Substitutions in a nanobody modelled against a SET domain methyltransferase

A loop proline is the most distinctive residue of the site considered here, its rigid, nonpolar ring lying close along the chain to a stretch of strand. The target is a SET domain-containing protein-lysine N-methyltransferase from an Alphaproteobacteria bacterium, and the binder is a 119-residue nanobody (VHH). All structures and outcomes are computed, from an assessment of the predicted interface, and none is measured.

Target sequence: MLLVPTQVRPSSIQGLGLFSTAPIAKGTITWTFNPHFDLVFTVAQVEAMPPIQKALLRHHGYLSTALGKFVFCVDDARFWNHSSDCNNGEILLPGEIEASNVALRDIAAGEELTVDYRTFDGKDSDAGASWLTR

Starting nanobody: QVQLVESGGGLVQAGGSLRLSCGASGTTDDFFLMGWYRQASGKQRELVASILNSGRPSYADSVKGRFTISRDNAKNTVYLQMNSLKPEDTAVYYCKAVDISDNKVYDYWGQGTQVTVSS

Modelled complex:
Amino acid sequence: MLLVPTQVRPSSIQGLGLFSTAPIAKGTITWTFNPHFDLVFTVAQVEAMPPIQKALLRHHGYLSTALGKFVFCVDDARFWNHSSDCNNGEILLPGEIEASNVALRDIAAGEELTVDYRTFDGKDSDAGASWLTR
Amino acid sequence: QVQLVESGGGLVQAGGSLRLSCGASGTTDDFFLMGWYRQASGKQRELVASILNSGRPSYADSVKGRFTISRDNAKNTVYLQMNSLKPEDTAVYYCKAVDISDNKVYDYWGQGTQVTVSS
Repeated sequence: MLLVPTQVRPSSIQGLGLFSTAPIAKGTITWTFNPHFDLVFTVAQVEAMPPIQKALLRHHGYLSTALGKFVFCVDDARFWNHSSDCNNGEILLPGEIEASNVALRDIAAGEELTVDYRTFDGKDSDAGASWLTR
Repeated sequence: QVQLVESGGGLVQAGGSLRLSCGASGTTDDFFLMGWYRQASGKQRELVASILNSGRPSYADSVKGRFTISRDNAKNTVYLQMNSLKPEDTAVYYCKAVDISDNKVYDYWGQGTQVTVSS
């Protein structure tokens, strides 16, 4: 679940991206997993999905190693692009199972929000692409 | 290189008190988060208390009202005041620090200090 104001715009990285509409200070928590807001699927549920829904999850979702489950963000967080030169990192806050996103530096209004997610080399070989893993 | 060193552990009778300290060296940065975890023999490591650089504390339910976390940012030191100690508090206590620098999140752990509470 997003915790900062954003908008979706064309990205110079790829496709659509997630952009801040306000200044964000270093150390601000920008995203957190909310089990009452974000969708969660077991491995068995994903394996049973029709190809079109599985493709949507592969494009916008991620595999959580901490939960052992797939996560789909229902808000604009699903447009978060990945970059090795990113402005957000992972942080496990006290008492959390799933990591949150934290601003690694001050982020200007209008700047694209980016993270560096690990890829998942799972046994699902649909389209030959690896799952995004967190 | 950042190093965390715990002190203040030892043997204490039930109902007694101890004060743990964790000093950091190898950095001048204020840590985003400092905290204490504990691991009893045969158990998983668990959160005891944490404190943000703002001074906002958080506690495990099992220690609320008995333990107090504080920090001295000028010394890069975190403290755990442990009062009304119980045998169930017997564990190795580990200091943790989280730094946000060089566009990364860094976790640091101390070596641990033993706390033993006898009946």

Numbering is sequential along each chain and follows no antibody scheme. In the starting model, the nanobody's L33 (CDR1), L47 (framework) and S50 (CDR2) rest against target P94. Its F32 (CDR1), V98 and V105 (both CDR3) gather around target I91, with F32 also reaching G27. Nanobody I100 (CDR3) lies against target K26, V102 and L104 and makes a backbone hydrogen bond to K26. Each mutant is made from, and compared with, the incumbent, meaning the best design so far.

(1) S50Q is likely to be strongly detrimental to binding relative to the incumbent. The serine in CDR2 sits against target P94, whereas the glutamine mutant cannot be placed on the target with confidence. Glutamine is considerably longer and ends in a polar amide, for which a proline ring offers no hydrogen-bonding partner. A plausible inference is that this position has little spare room. The starting design remains the incumbent.

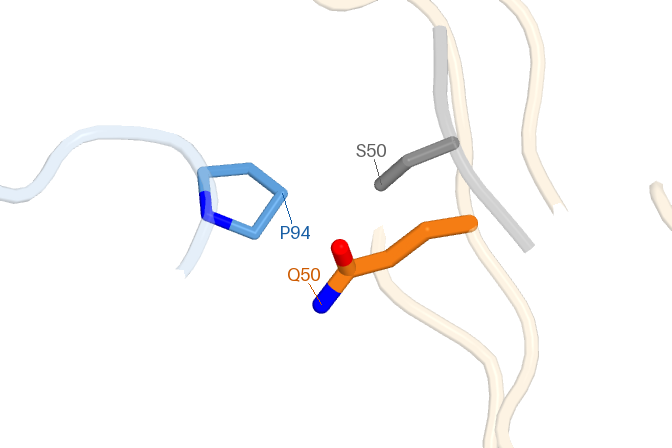
S50Q beside target P94, with the old side chain in gray, the new one in orange and target residues in blue. Dashes in these pictures mark polar contacts in a single prediction; some don't hold up in repeat predictions, and the text doesn't count them.

(2) Applied to the incumbent, V98L is predicted to disfavor binding heavily. The CDR3 valine contacts target I91, and with leucine in its place the model finds no reliable binding mode. Both side chains are aliphatic, so the difficulty is probably one of shape: leucine is one carbon larger and branches farther from the backbone, which may spoil a close fit with the isoleucine. V98 is retained.

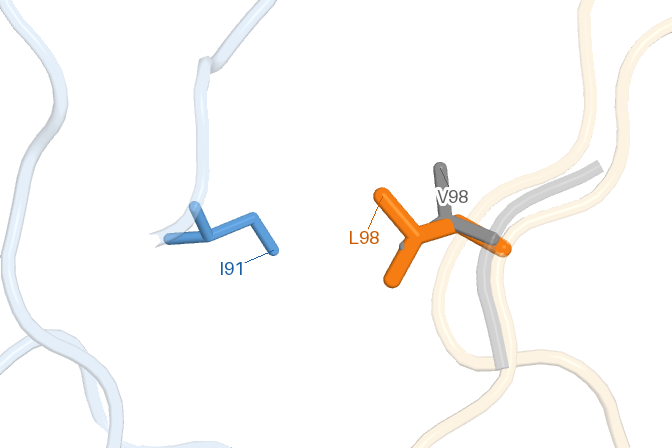
V98L and target I91.

(3) For the S58Y mutant, the predicted affinity improves. The serine, in CDR2, has no consistent contact with the target, while the tyrosine reaches both P94 and G95 in the target's loop. Aromatic rings stack well on proline, and glycine, lacking a side chain, leaves its backbone open to a flat partner. The gain probably comes from this newly covered surface. S58Y is carried forward.

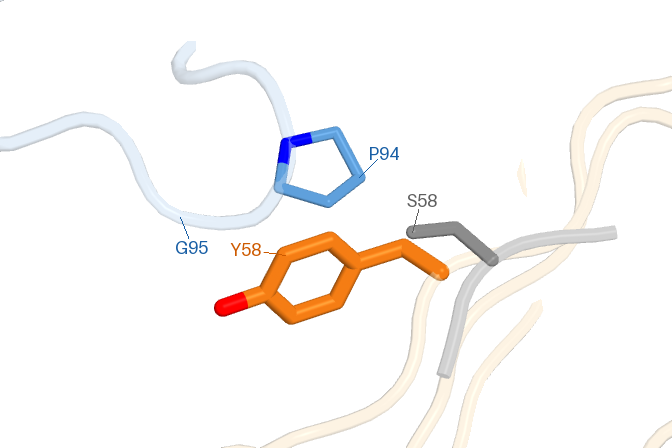
S58Y with target P94 and G95.

(4) The expectation is that Y58F with K104I greatly weakens binding. In the incumbent, Y58 covers target P94 and G95, and K104 in CDR3 only grazes target L104. The double mutant has no dependable placement. One substitution keeps the ring but removes its hydroxyl, and the other turns a flexible, charged residue into a branched hydrophobic one. Their effects cannot be separated, so the result does not establish that the hydroxyl is needed. Neither is kept.

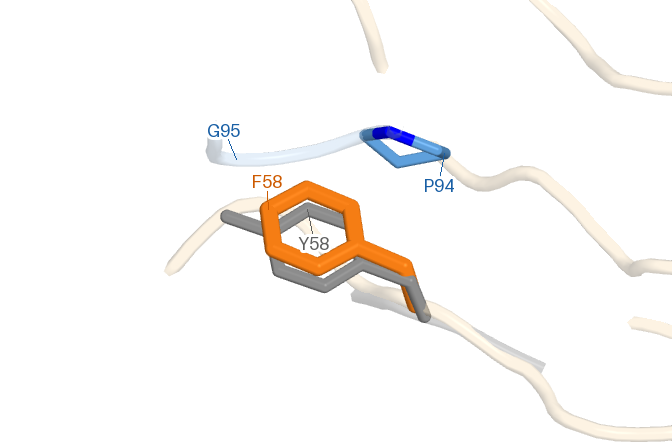
Y58F next to target P94 and G95.

(5) S50T with Y58N is flagged for a large predicted loss of affinity. Nanobody S50, now only marginally in touch with target P94, becomes a threonine that rests against it. At position 58, asparagine merely brushes P94 and loses the tyrosine's contact with G95. A small amide cannot cover the loop as a ring does, which may explain part of the loss, although the threonine could also contribute despite its closer contact. The incumbent is unchanged.

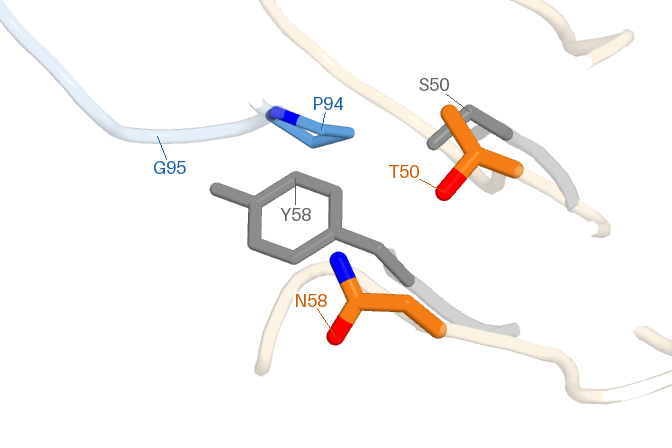
Y58N and S50T with target P94 and G95.

(6) Computed against the target, F32Y with N103L falls far below the incumbent. F32 in CDR1 lies across target G27 and I91, and N103 in CDR3 skims target D85, C86, L104 and R105. With both replaced, the position of the nanobody becomes uncertain. The added hydroxyl may be hard to accommodate at a largely nonpolar contact, and leucine gives up an amide near two charged target residues. Either could be responsible, and both are discarded.

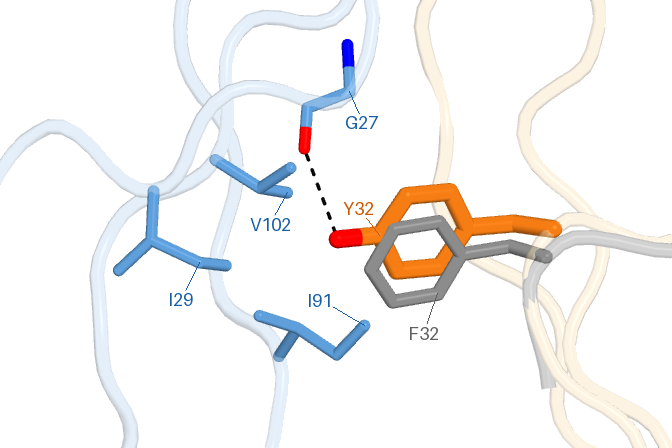
F32Y among target G27, I29, I91 and V102.

(7) F32D with K104R is likely to be highly detrimental to binding. The incumbent's F32 contacts target G27 and I91, while its K104 is peripheral, just reaching target L104. No trustworthy complex emerges for the mutant. Aspartate removes the aromatic surface and puts a charge where it would face an isoleucine, whereas arginine preserves the charge of lysine. Chemistry therefore casts more suspicion on F32D, though this mutant does not isolate it. The pair is not adopted.

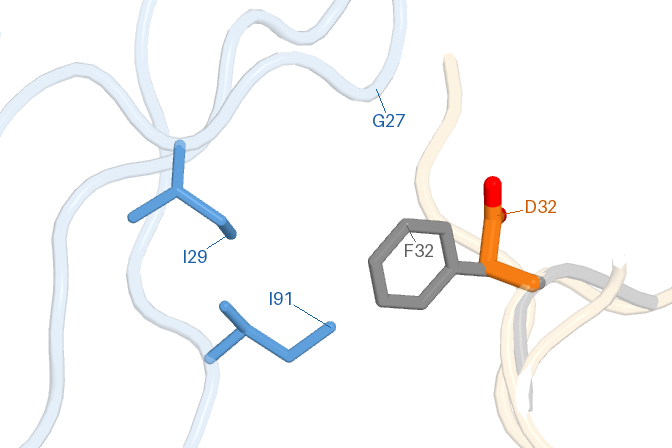
F32D, overlaid on the incumbent's pose, with target G27, I29 and I91.

(8) Applied together, I100Y and V105L are predicted to disfavor binding severely. In CDR3, I100 hydrogen-bonds through its backbone to target K26 and nestles against K26, V102 and L104. V105 makes only light contact with target E90, V102 and L104 in this incumbent. The mutant yields no well-defined binding mode. Both replacements add bulk near the same target residues, so crowding is a reasonable inference, but it cannot be assigned to either one. I100 and V105 stay.

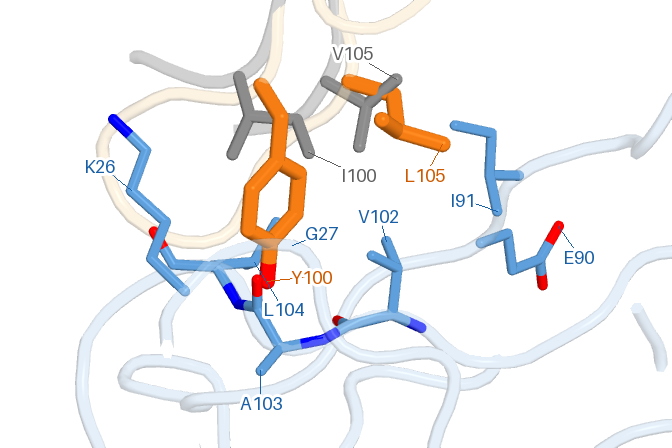
I100Y and V105L, overlaid on the incumbent's pose, near target K26, E90, I91, V102 and L104.

(9) For the L33I mutant, the modelled affinity rises. Leucine at this CDR1 position contacts target P94 alone, and isoleucine keeps that contact while adding one with I91. The two side chains are isomers, so the change redistributes nonpolar surface without adding volume. In this background, branching nearer the backbone appears to let one residue bridge the target's strand and loop. L33I joins S58Y in the incumbent.

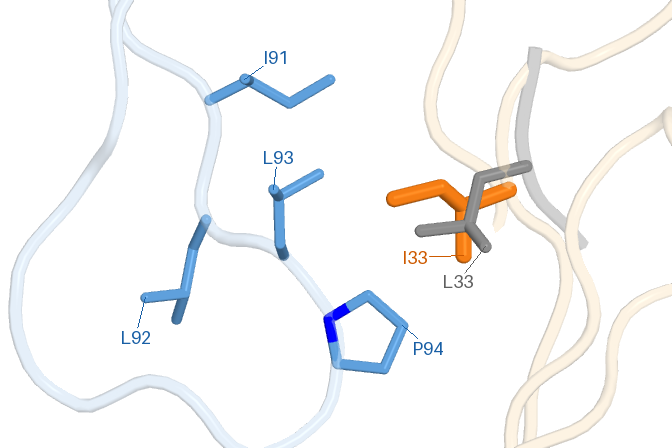
L33I alongside target I91, L92, L93 and P94.

(10) S50T on its own is expected to weaken binding. Serine and threonine both sit against target P94, so the contacts do not explain the decline. Taken with S50Q, it suggests that the position tolerates even one extra methyl group poorly. The loss is milder than that of mutant 5, which hints that Y58N did additional harm there, although the backgrounds differ. S50 is retained.

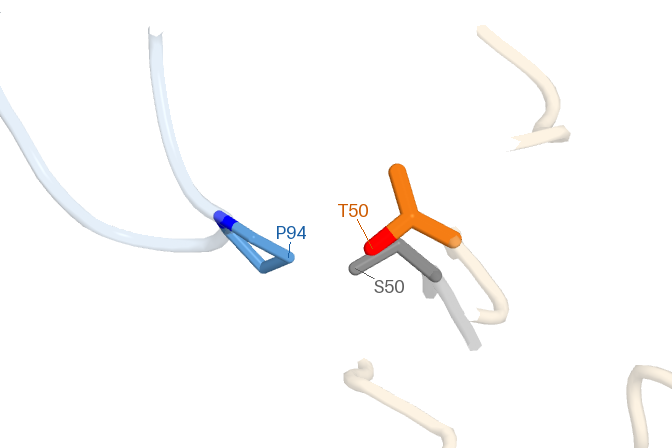
S50T and target P94.

(11) D102N is flagged as probably neutral for predicted affinity. The CDR3 aspartate lies at the fringe of target K26, L104 and R105, and the asparagine has no persistent contact. An acid near a lysine and an arginine might seem valuable, yet removing its charge makes little difference, which argues against an important salt bridge. The incumbent keeps D102.

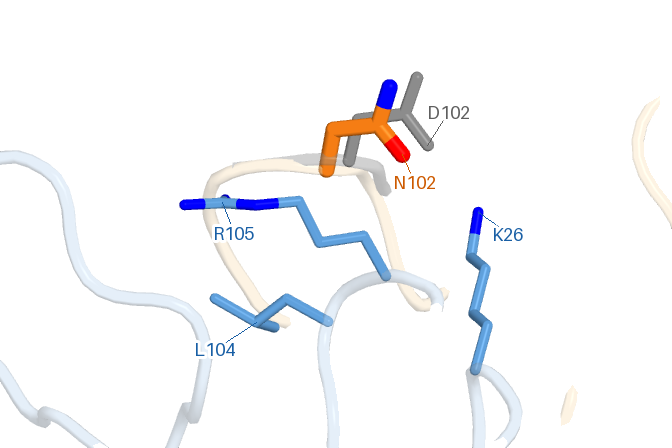
D102N near target K26, L104 and R105.

(12) Modelling places S101L with V105R far below the incumbent. In CDR3, S101 only grazes target K26 and L104, while V105 now rests on target G89 and I91. The mutant cannot be positioned reliably. Arginine brings a long, charged side chain to a compact nonpolar contact, and leucine adds bulk immediately beside I100. Either could disturb the way CDR3 meets the target, and neither is carried forward.

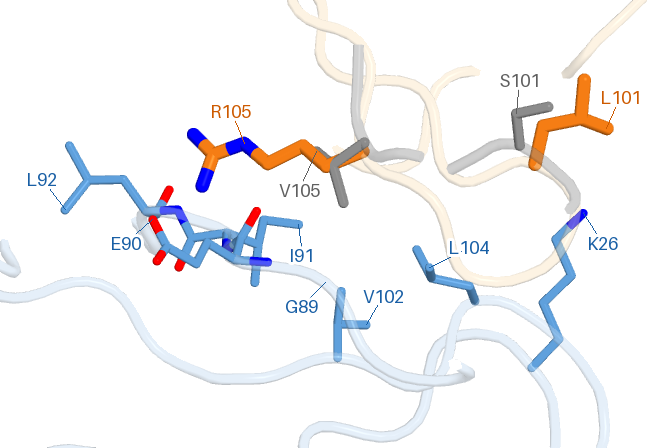
V105R and S101L, overlaid on the incumbent's pose, with target K26, G89, I91, V102 and L104.

(13) V105N is likely, relative to the incumbent, to be very detrimental to binding. The valine's contacts with target G89 and I91 give way to a model with no credible placement. Here the substitution acts alone. Asparagine is close to valine in size but polar, and it is less suited to an extended backbone, so nonpolar character, β-branching or both probably matter. V105R may have been harmful for similar reasons. The valine stays.

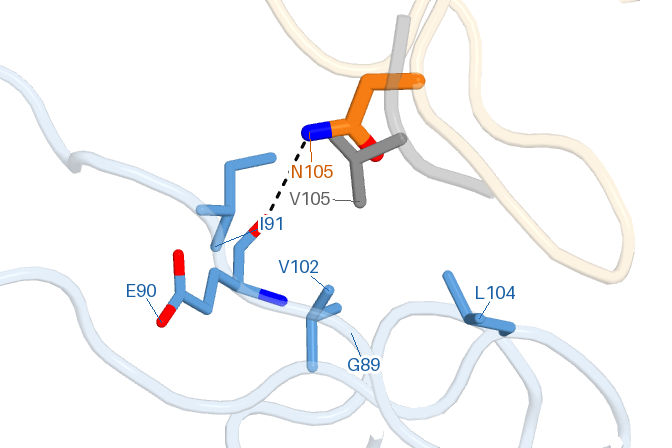
V105N with target G89, E90, I91, V102 and L104.

(14) Applied to the incumbent, L52Y with K104R is predicted to favor binding. Position 52 in CDR2 contacts target P94 both before and after, and nanobody residue 104 remains at the margin of target L104. Elsewhere, nanobody I33 loses its contact with target I91. A second aromatic ring against the proline is an attractive explanation, but no contact is added at either position and the credit cannot be divided. The result does show that R104 can be accommodated, pointing further toward F32D as the cause of the loss in mutant 7. Both substitutions are carried forward.

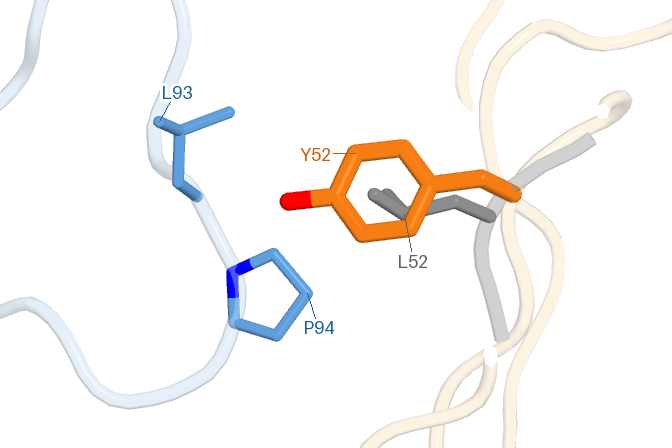
L52Y beside target L93 and P94.

(15) For the mutant combining F32V and I100F, the predicted affinity declines sharply. The incumbent uses F32 against target G27 and I91, and I100 against target K26, V102 and L104, with the backbone hydrogen bond to K26. The mutant's placement is unresolved. Both positions remain hydrophobic, but one shrinks and the other grows, which suggests that hydrophobicity is insufficient without a matching shape. Which change matters more is unknown, and neither is kept.

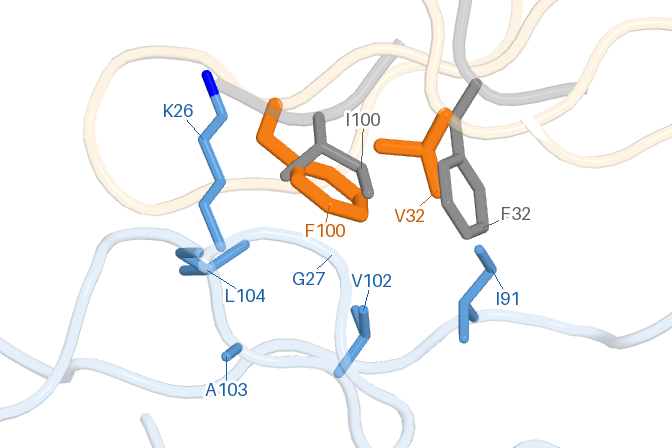
I100F and F32V among target K26, G27, I91, V102 and L104.

(16) The reversion I33L is expected to leave binding essentially unchanged. Isoleucine and leucine each contact only target P94 in this background. This fits the reading of mutant 9: the advantage of isoleucine there coincided with a contact to target I91, which has been absent since mutant 14. The value of a substitution can thus depend on its neighbors. I33 remains in the incumbent.

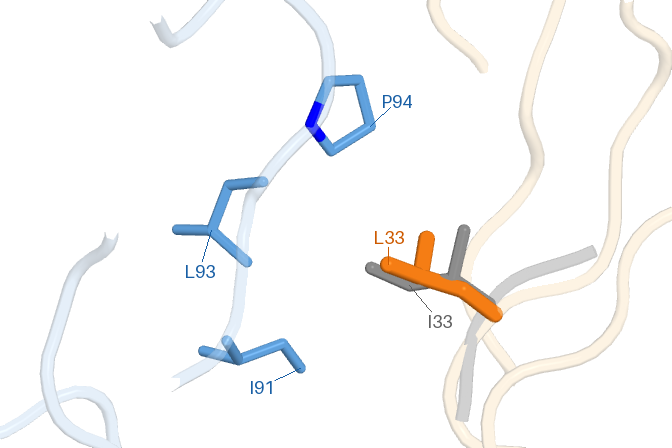
I33L with target I91, L93 and P94.

(17) S101A is flagged as having little or no predicted effect on affinity. The serine's faint contact with target L104 disappears with alanine, and nearby CDR3 contacts rearrange. Nanobody N103 gains hydrogen bonds to target R105 and the backbone of target C86, and settles against target L104, while nanobody D102 loses a backbone hydrogen bond to R105. These changes may offset one another, or this edge of the interface may simply contribute little. S101 is retained.

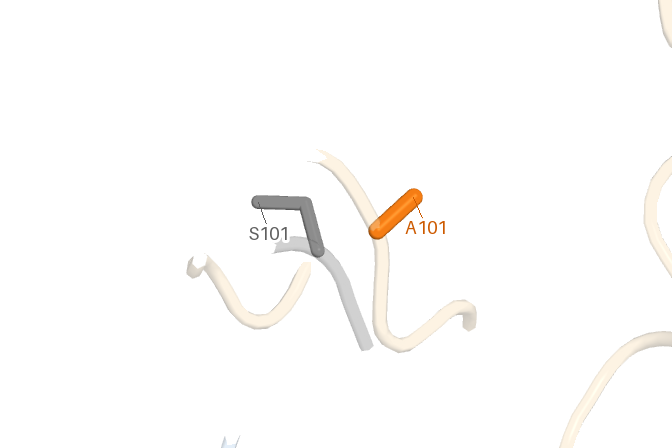
S101A, with no target residue close enough to be drawn.

(18) Computed together, I33L and S101A come out about level with the incumbent. Residue 33 still contacts target P94, and residue 101 again loses its slight touch on target L104. Nanobody N103 gains the hydrogen bond to the target's C86 backbone and the contact with L104, and nanobody D102 again gives up its backbone bond to target R105. Two individually neutral substitutions thus show no sign of cooperating, and the incumbent stands.

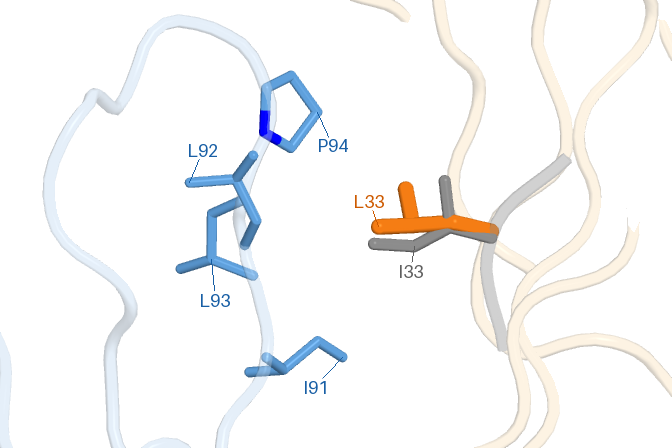
I33L near target I91, L92, L93 and P94.

The best design overall is mutant 14, which differs from the start by L33I, L52Y, S58Y and K104R. It is predicted to bind far better than the starting nanobody, and its interface is modelled with confidence.

Final nanobody: QVQLVESGGGLVQAGGSLRLSCGASGTTDDFFIMGWYRQASGKQRELVASIYNSGRPYYADSVKGRFTISRDNAKNTVYLQMNSLKPEDTAVYYCKAVDISDNRVYDYWGQGTQVTVSS

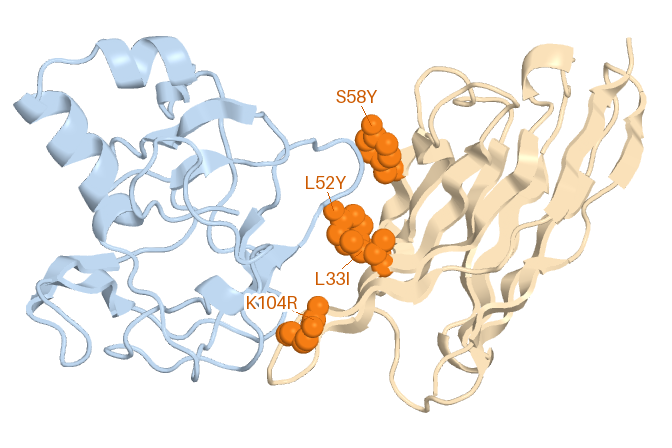
The whole final complex, with the target in pale blue, the nanobody in pale orange and the side chains that differ from the start as orange spheres.

The predictions favor a binder that surrounds target P94 with aromatic and aliphatic side chains. Nanobody I33, L47, S50, Y52 and Y58 all meet this proline. Tyrosine at 58, which also covers G95, has the clearest individual support, while tyrosine at 52 is supported only in combination with R104. Position 50 is best left as a small serine. Position 33 accepts isoleucine or leucine once Y52 and R104 are present, and L47 is untested.

Around target I91, the predictions favor the original close-fitting hydrophobic residues: F32 and the compact, β-branched V98 and V105. Nanobody I100 completes the nonpolar interface against target K26, V102 and L104, with its backbone bonded to K26. Extra bulk at 50 or 98 and a polar amide at 105 are to be avoided. Every mutant altering F32 or I100 also fares badly, though each carries a second substitution. Nanobody positions 101 and 102 tolerate the conservative changes tried, and rearranging the hydrogen bonds near target C86 and R105 brings no predicted gain.